A lone phenylalanine sat at the start of a helix in the binding site on ClpS, the ATP-dependent Clp protease adaptor from Actinomycetota. The binder was a 126-residue nanobody.

Target sequence, possibly a single domain: MAATKRGPARESAPATQRKNRTEPPYNVLLHNDWSNSMTRVVLVLRRVVPGMTFARATGIMLEAHTRGKSVVKSCHRELAELYEERLEAEGLTASVERA

Starting nanobody: QVQLQESGGGLVQAGGSLRLSCAASGRISSRSVMGWYRQAPGKEREFVATIASDGSTYYADSVKGRFTISRDNAKNTVYLQMNSLKPEDTAVYYCAALDFQISRGGGGLSGATLYWGQGTQVTVSS

Predicted starting complex, target first:
């Protein structure tokens, strides 16, 4: 968002683009670790993330195993931090980074 | 006990197509997830695609739009349709099944068993 000449804000549609009042999305990452079983990782993802399917949770878990990390979800910063906190409360290794 | 048998690999020119099959023998639960991994020479195995028994799917970014996973629950068979193949797709393709166990007492999941097939070679020539 480019600015208009009113004070700093998130606001209505400008021009370049003419829009731009949202933060950039953040990625919630799951990292590979050795302390959690495959079943536990899949079930935690399904419990913590609304709408998470078995296919998606299994794919995320397997990707983290093979590549070291996988994106669980992209969302606004505050929600991403909540997901990170919930995943870590269940014993998984998670982080947040700007997408 | 579940055994997985892949078929359909082979040599194909870039831009071509192949369809892989993986038949499961034995009992797989209604909560199983089946899928495909691949391993190229000198590289780690990488995730390709998964499909659950309800038909929901998930793909690695590198294959989205080119590969389609499907499943015939009556035959306990999963398929991978691979289109627009590239030399980078050359690998041994492994079928996998993650079969979730029902806990004693009938309520929830108590664990999962991961089964692997023997692999089928896919070679994409330029």
């Amino acid at each position: 968002m480019a600015a208009t000449k009113r004070g700093p804000a998130r606001e209505s549609a400008p021009a370049t683009q003419r829009k731009n009042r949202t933060e950039p999305p953040y990625n919630v990452l799951l990292h590979n670790d050795w302390s959690n079983s495959m079943t536990r990782v899949v079930l935690v993802l399904r419990r913590v993330v609304p709408g998470m399917t078995f296919a998606r949770a299994t794919g995320i878990m397997l990707e983290a195993h093979t590549r070291g990390k996988s994106v669980v979800k992209s969302c606004h910063r505050e929600l991403a931090e909540l997901y990170e906190e919930r995943l870590e409360a269940e014993g998984l290794t998670a982080s947040v980074e700007r997408a | 006990q579940v055994q997985l048998q892949e078929s359909g690999g082979g040599l194909v020119q870039a831009g071509g197509s192949l369809r892989l099959s993986c038949a499961a023998s034995g009992r797989i639960s209604s909560r199983s997830v089946m899928g495909w991994y691949r391993q190229a020479p000198g590289k780690e195995r990488e995730f390709v695609a998964t499909i659950a028994s309800d038909g929901s799917t998930y793909y690695a970014d590198s294959v989205k739009g080119r590969f389609t996973i499907s499943r015939d629950n009556a035959k306990n068979t999963v398929y991978l349709q691979m289109n627009s193949l590239k030399p980078e797709d050359t690998a041994v393709y492994y079928c996998a099944a993650l079969d979730f166990q029902i806990s004693r007492g009938g309520g929830g999941l108590s664990g999962a068993t991961l089964y692997w097939g023997q692999g089928t070679q896919v070679t994409v020539s330029s």

That phenylalanine, target F54, was touched by binder V33 in CDR1 and by F100 and L109 in CDR3. CDR2 lay against target A55 and R56, and the framework covered target G59 and L62. Numbering runs sequentially along each chain and follows no antibody scheme. All structures, and all judgments of whether a mutation strengthened, weakened or preserved binding, were computed rather than measured.

## Mutant 1: positions 28, 98 and 108

The nanobody received I to L at position 28, L to V at position 98 and G to L at position 108. Only L98 had steady contacts, with target M38 and T58. Predicted binding strength was far higher than for the starting design, and this mutant became the parent.

V98 rested on target T58 and L62, while binder Y37 gained a hydrogen bond to the target G59 backbone and binder E44 a salt bridge with target R67. Neither new leucine made steady contact. The smaller valine may have let the framework settle closer, though its effect was not isolated.

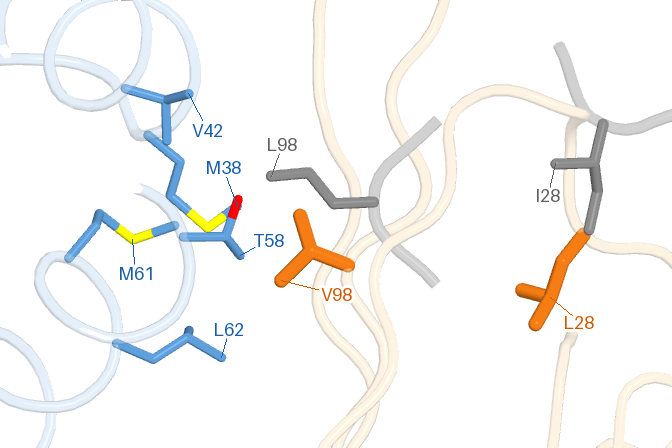
L to V at position 98 and I to L at position 28, with old side chains gray, new ones orange and target residues, including M38, T58 and L62, blue. These views use one predicted model apiece and draw its polar contacts as dashes; the text counts only contacts that most of the models share.

## Mutant 2: position 105

G to S at position 105 altered a CDR3 residue with no lasting target contact. The mutation was expected to leave the nanobody binding about as tightly, and the parent was kept. Serine found no partner either, which probably explained the indifference.

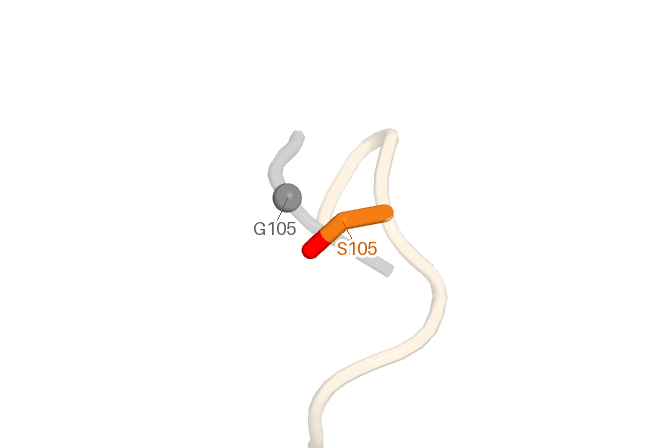
G to S at position 105, with no target residue near enough to draw.

## Mutant 3: positions 31 and 109

R to F at position 31 accompanied L to W at position 109. R31 had grazed target F54, and L109 had lain against target T39, L43 and F54. With both mutations, the modelled complex was less stable. The aromatics touched the same residues as their predecessors, and binder A52 gained contact with target F54, so the contacts did not explain the loss.

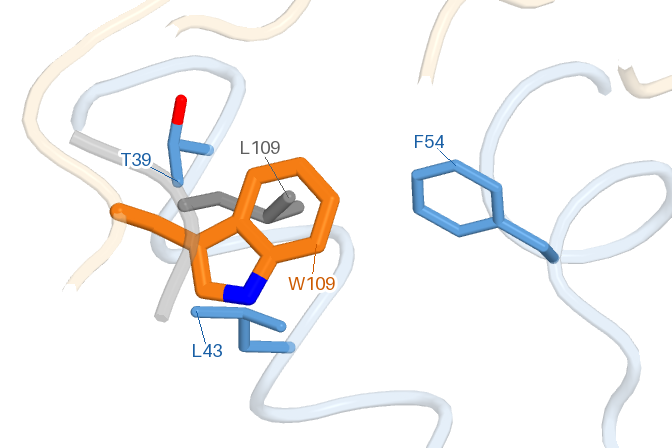
L to W at position 109, beside target T39, L43 and F54.

## Mutant 4: position 100

F to I at position 100 replaced a ring seated against target V42, F54 and T58. Computed binding strength fell far below the parent's, and the nanobody could not be placed reliably. Isoleucine is also hydrophobic, so the ring's reach and flat shape were probably what mattered.

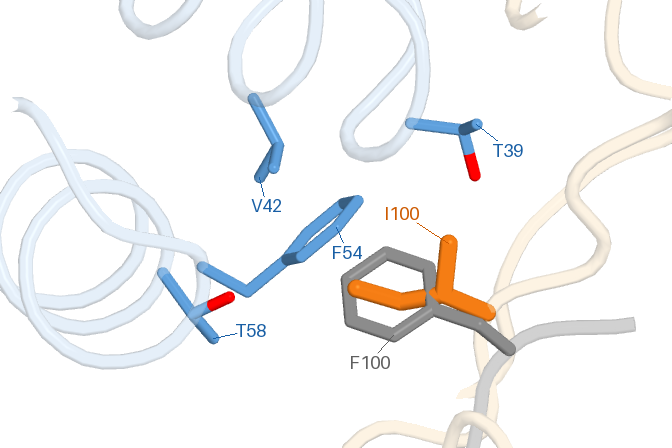
F to I at position 100, with target T39, V42, F54 and T58.

## Mutant 5: positions 100 and 114

Here F to I at position 100 was paired with L to F at position 114. F100 had touched target V42, F54 and T58, and L114 target M38 and L62. The pair was predicted to leave the nanobody binding far less tightly. No dependable arrangement emerged, and a ring at 114 apparently could not replace the one lost at 100.

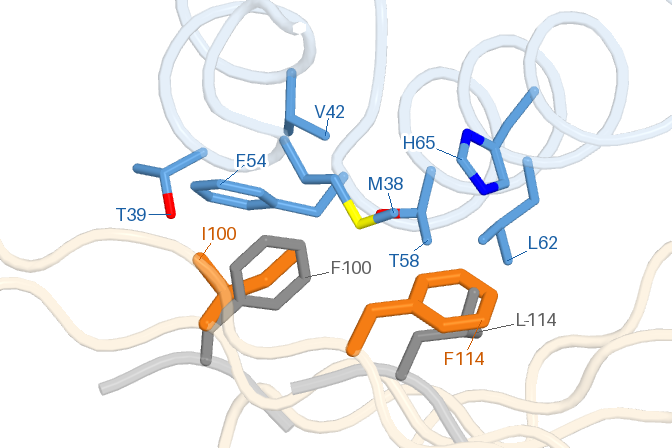
F to I at position 100 and L to F at position 114, with target M38, V42, F54 and L62.

## Mutant 6: positions 33 and 98

V to P at position 33 came with V to L at position 98. Both valines had touched target T58, with V33 also on target F54 and V98 on target L62. Given these mutations, the computed complex was far less stable, and its geometry was uncertain. Proline may have distorted the CDR1 backbone, leucine may have crowded the target helix, or both.

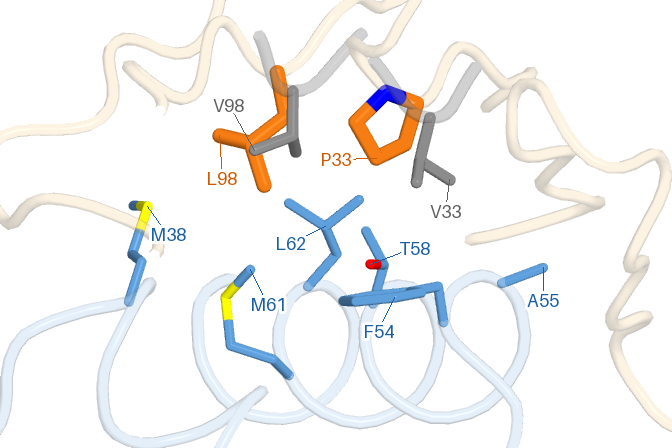
V to L at position 98 and V to P at position 33, near target F54, T58 and L62.

## Mutant 7: positions 28, 52 and 98

This mutant combined L to I at position 28, A to S at position 52 and V to L at position 98. L28 had no regular partner, A52 had brushed target F54 and A55, and V98 had met target T58 and L62. Predicted affinity was far below the parent's, with no trustworthy placement. Leucine at 98 was again a suspect, although the other mutations could have contributed.

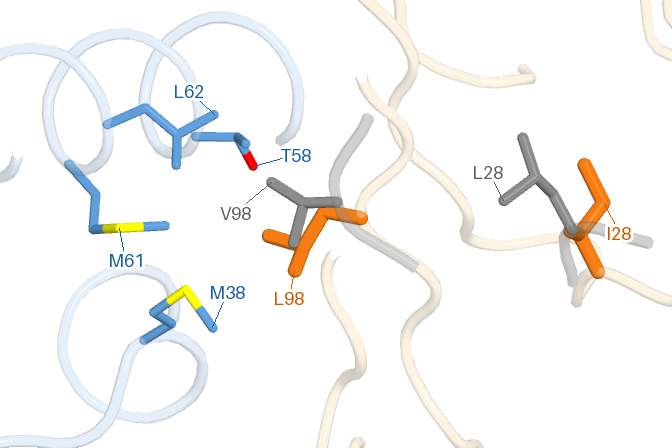
V to L at position 98 and L to I at position 28, with target M38, T58, M61 and L62.

## Mutant 8: positions 56 and 58

CDR2 received S to D at position 56 and Y to D at position 58. S56 had just reached target A55, while Y58 had covered target A55 and R56. In the model, this left the nanobody binding less tightly.

D56 hydrogen-bonded to target T53 and D58 formed a salt bridge with target R56. However, position 58 lost target A55, and binder F47 lost target G59. An exposed salt bridge may have been poor compensation for that packing.

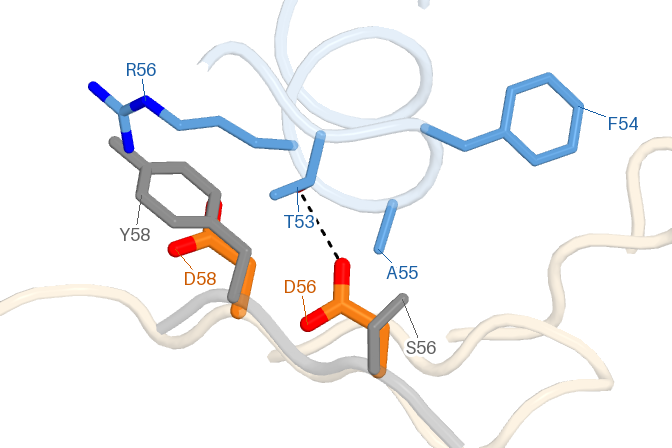
S to D at position 56 and Y to D at position 58, beside target T53, A55 and R56.

## Mutant 9: positions 33 and 109

V to K at position 33 was combined with L to Q at position 109. V33 had contacted target F54 and T58, and L109 target T39, L43 and F54. The resulting complex was predicted to be far less stable and had no well-defined structure. Charged or polar side chains probably suited the hydrophobic surface around target F54 poorly, and lysine also added length.

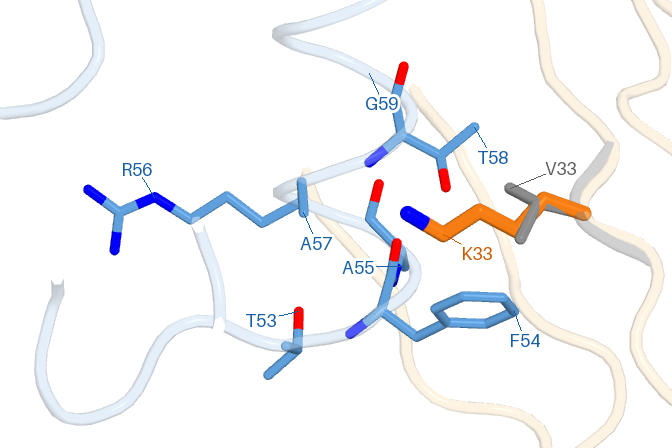
V to K at position 33, overlaid on the parent's pose, near target F54, A55 and T58.

## Mutant 10: positions 100, 111 and 112

CDR3 took F to Y at position 100, G to Q at position 111 and A to V at position 112. F100 had touched target V42, F54 and T58, the G111 backbone had hydrogen-bonded to target T39, and A112 had met target M38. Computed binding strength was roughly level with that of the parent, which was retained.

Y100 kept target F54 and hydrogen-bonded to target T58 but lost V42. Q111 gave up the backbone bond, and V112 stayed on target M38. Gains and losses may have cancelled, with an aromatic ring still in place.

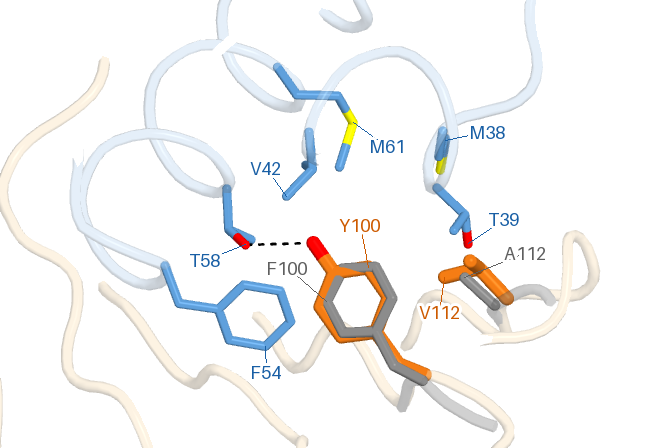
F to Y at position 100 and A to V at position 112, with target M38, V42, F54 and T58.

## Mutant 11: positions 33, 58 and 98

The mutations were V to I at position 33, Y to H at position 58 and V to G at position 98. The valines had lain along target F54, T58 and L62, and the tyrosine on target A55 and R56. Together, they were expected to leave the nanobody binding far less tightly. No convincing placement was found. Glycine may have left a cavity and isoleucine may have been too bulky, but the three effects could not be separated.

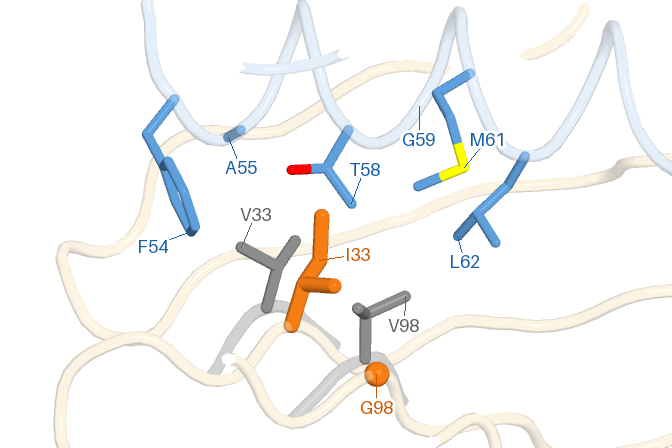
V to I at position 33 and V to G at position 98, along target F54, T58 and L62.

## Mutant 12: positions 58 and 111

Y to E at position 58 came with G to T at position 111. Y58 had rested on target A55 and R56, and G111 had bonded through its backbone to target T39. With this pair, the modelled complex was less stable.

E58 kept both neighbours without forming a salt bridge, T111 lost the hydrogen bond, and binder F47 again left target G59. Either mutation could have been responsible.

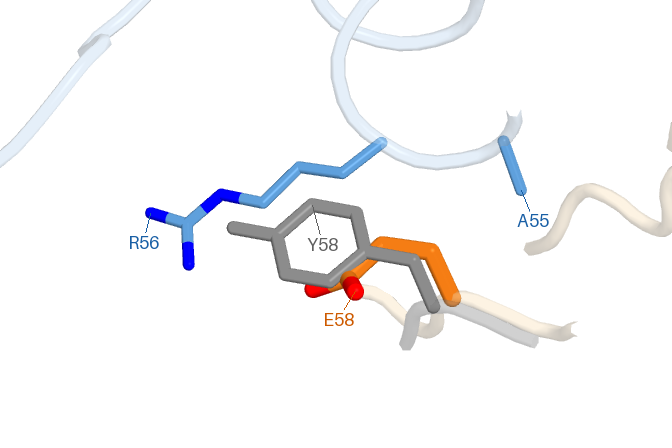
Y to E at position 58, beside target A55 and R56.

## Mutant 13: position 114

L to H at position 114 changed a CDR3 residue lying on target M38 and L62. Predicted binding strength rose above the parent's, and this mutant became the new parent.

Histidine kept both contacts. Binder V98 shifted from target L62 to M61, and binder A112 traded target M38 for a backbone hydrogen bond to T39. The flat, partly polar ring may have suited the edge of this hydrophobic patch and helped the loop settle.

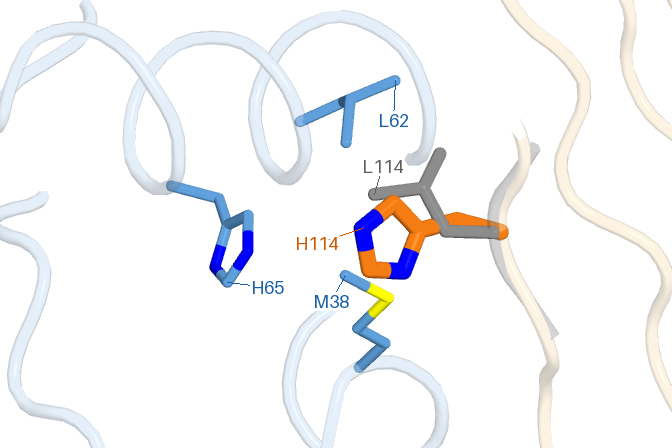
L to H at position 114, with target M38, L62 and H65.

## Mutant 14: positions 33 and 111

V to M at position 33 was paired with G to T at position 111. V33 had touched target F54 and T58, and G111 had hydrogen-bonded to target T39. By prediction, the pair left the nanobody binding far less tightly, with no reliable orientation. The same threonine had accompanied a milder loss in mutant 12, which suggested that methionine fitted poorly at 33.

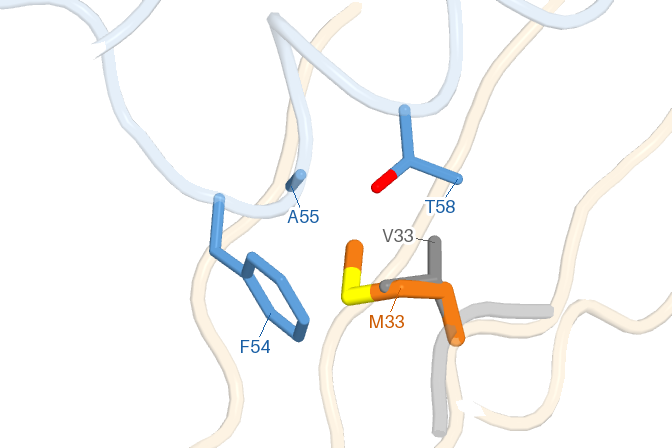
V to M at position 33, overlaid on the parent's pose, with target F54, A55 and T58.

## Mutant 15: positions 98, 107 and 114

This mutant carried V to L at position 98, G to L at position 107 and H to L at position 114. V98 had touched target T58 and M61, H114 target M38 and L62, and G107 nothing consistently. With all three, the computed complex was far less stable.

L107 reached target T39, L43 and F54, but binder Y37 and F47 lost contacts with target E63, and binder F100 lost target T58. Undoing the mutations at 98 and 114 probably outweighed any new packing.

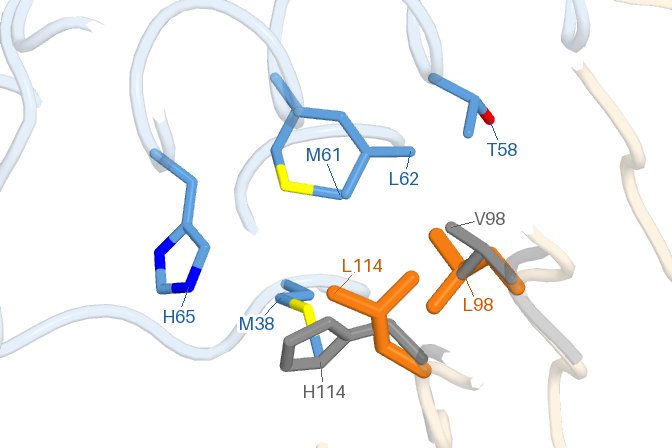
V to L at position 98 and H to L at position 114, with target M38, T58, M61 and L62.

## Mutant 16: position 58

Y to D at position 58, now alone, replaced the ring over target A55 and R56. Modelled binding strength was far below the parent's. The salt bridge to target R56 formed again, but position 58 lost target A55 and binder F47 lost target G59. That last loss accompanied every acidic residue at 58, suggesting that a carboxylate there disturbed the neighbouring framework.

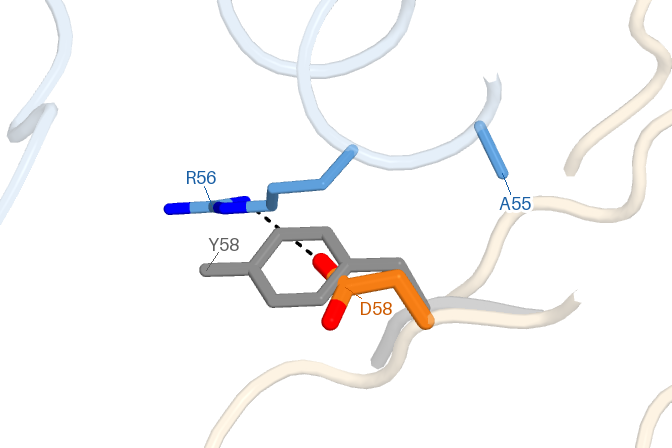
Y to D at position 58, beside target A55 and R56.

## Mutant 17: positions 56 and 58

S to D at position 56 was joined by Y to S at position 58. S56 had skimmed target A55, and Y58 had lain on target A55 and R56. These mutations were predicted to leave the nanobody binding more tightly, and the mutant became the parent.

D56 hydrogen-bonded to target T53, and S58 kept both of the tyrosine's partners, although binder G111 and A112 lost their backbone bonds to target T39. A neutral residue at 58 may have let the new bond pay off, but neither mutation was tested alone.

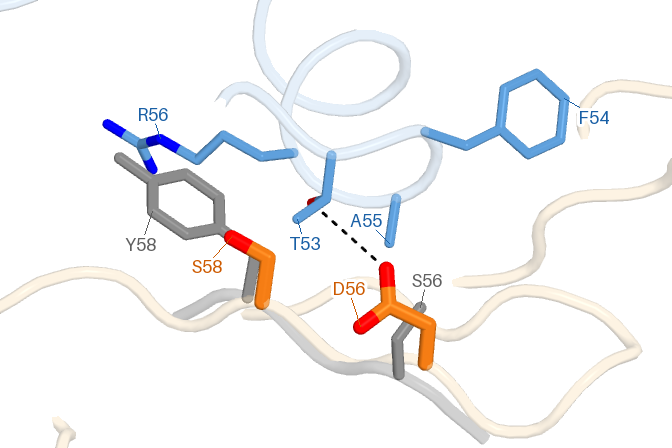
Y to S at position 58 and S to D at position 56, with target T53, A55 and R56.

## Mutant 18: positions 52, 110 and 112

A to P at position 52 came with S to D at position 110 and A to D at position 112. A52 had lightly touched target F54 and A55, S110 had brushed target S37 and T39, and A112 had rested on target M38. The predicted complex was far less stable, and its arrangement was unresolved. Charge beside target M38 or proline strain in CDR2 could each have contributed.

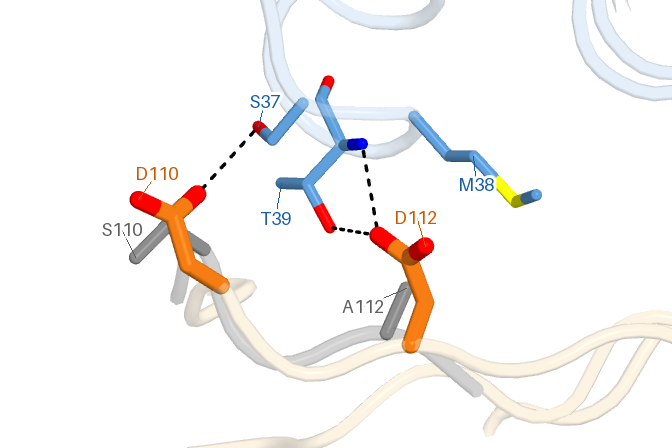
A to D at position 112 and S to D at position 110, near target S37, M38 and T39.

## The resulting design

Mutant 17 was the best overall, with predicted binding far stronger than at the start. It carried L28, D56, S58, V98, L108 and H114.

Its sequence: QVQLQESGGGLVQAGGSLRLSCAASGRLSSRSVMGWYRQAPGKEREFVATIASDGDTSYADSVKGRFTISRDNAKNTVYLQMNSLKPEDTAVYYCAAVDFQISRGGGLLSGATHYWGQGTQVTVSS

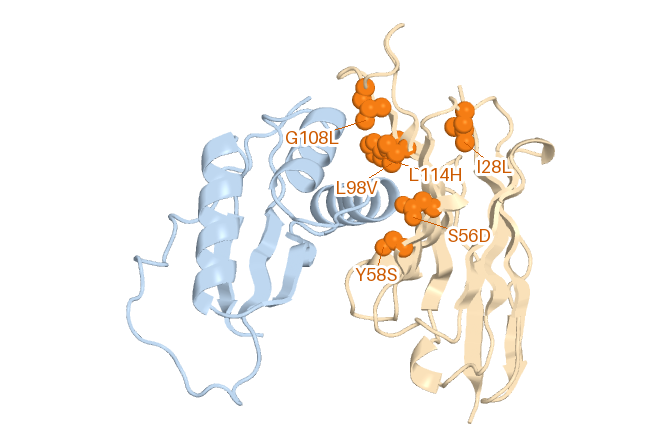
The whole final complex, with the target pale blue, the binder pale orange and side chains that differ from the start as orange spheres.

The predictions favored a close hydrophobic fit around target F54 and T58, built from an aromatic ring at binder position 100 and compact valines at 33 and 98. Every mutant that replaced either valine fared far worse, though always with other mutations present. Histidine was preferred to leucine at 114, over target M38 and L62. A CDR3 leucine covered target T39, L43 and F54, a role held by L109 earlier and L108 in the final model.

Around this core, the favored design set framework Y37 and F47 against target G59 and E63, and paired binder E44 with target R67. In CDR2, T50 bonded to the target A55 backbone, and the best combination was an aspartate at 56, reaching target T53, with a neutral serine at 58. The predictions argued against losing the ring at 100, resizing the valines, bringing charge onto the hydrophobic patches, or placing an acid at 58, even when it formed a salt bridge with target R56.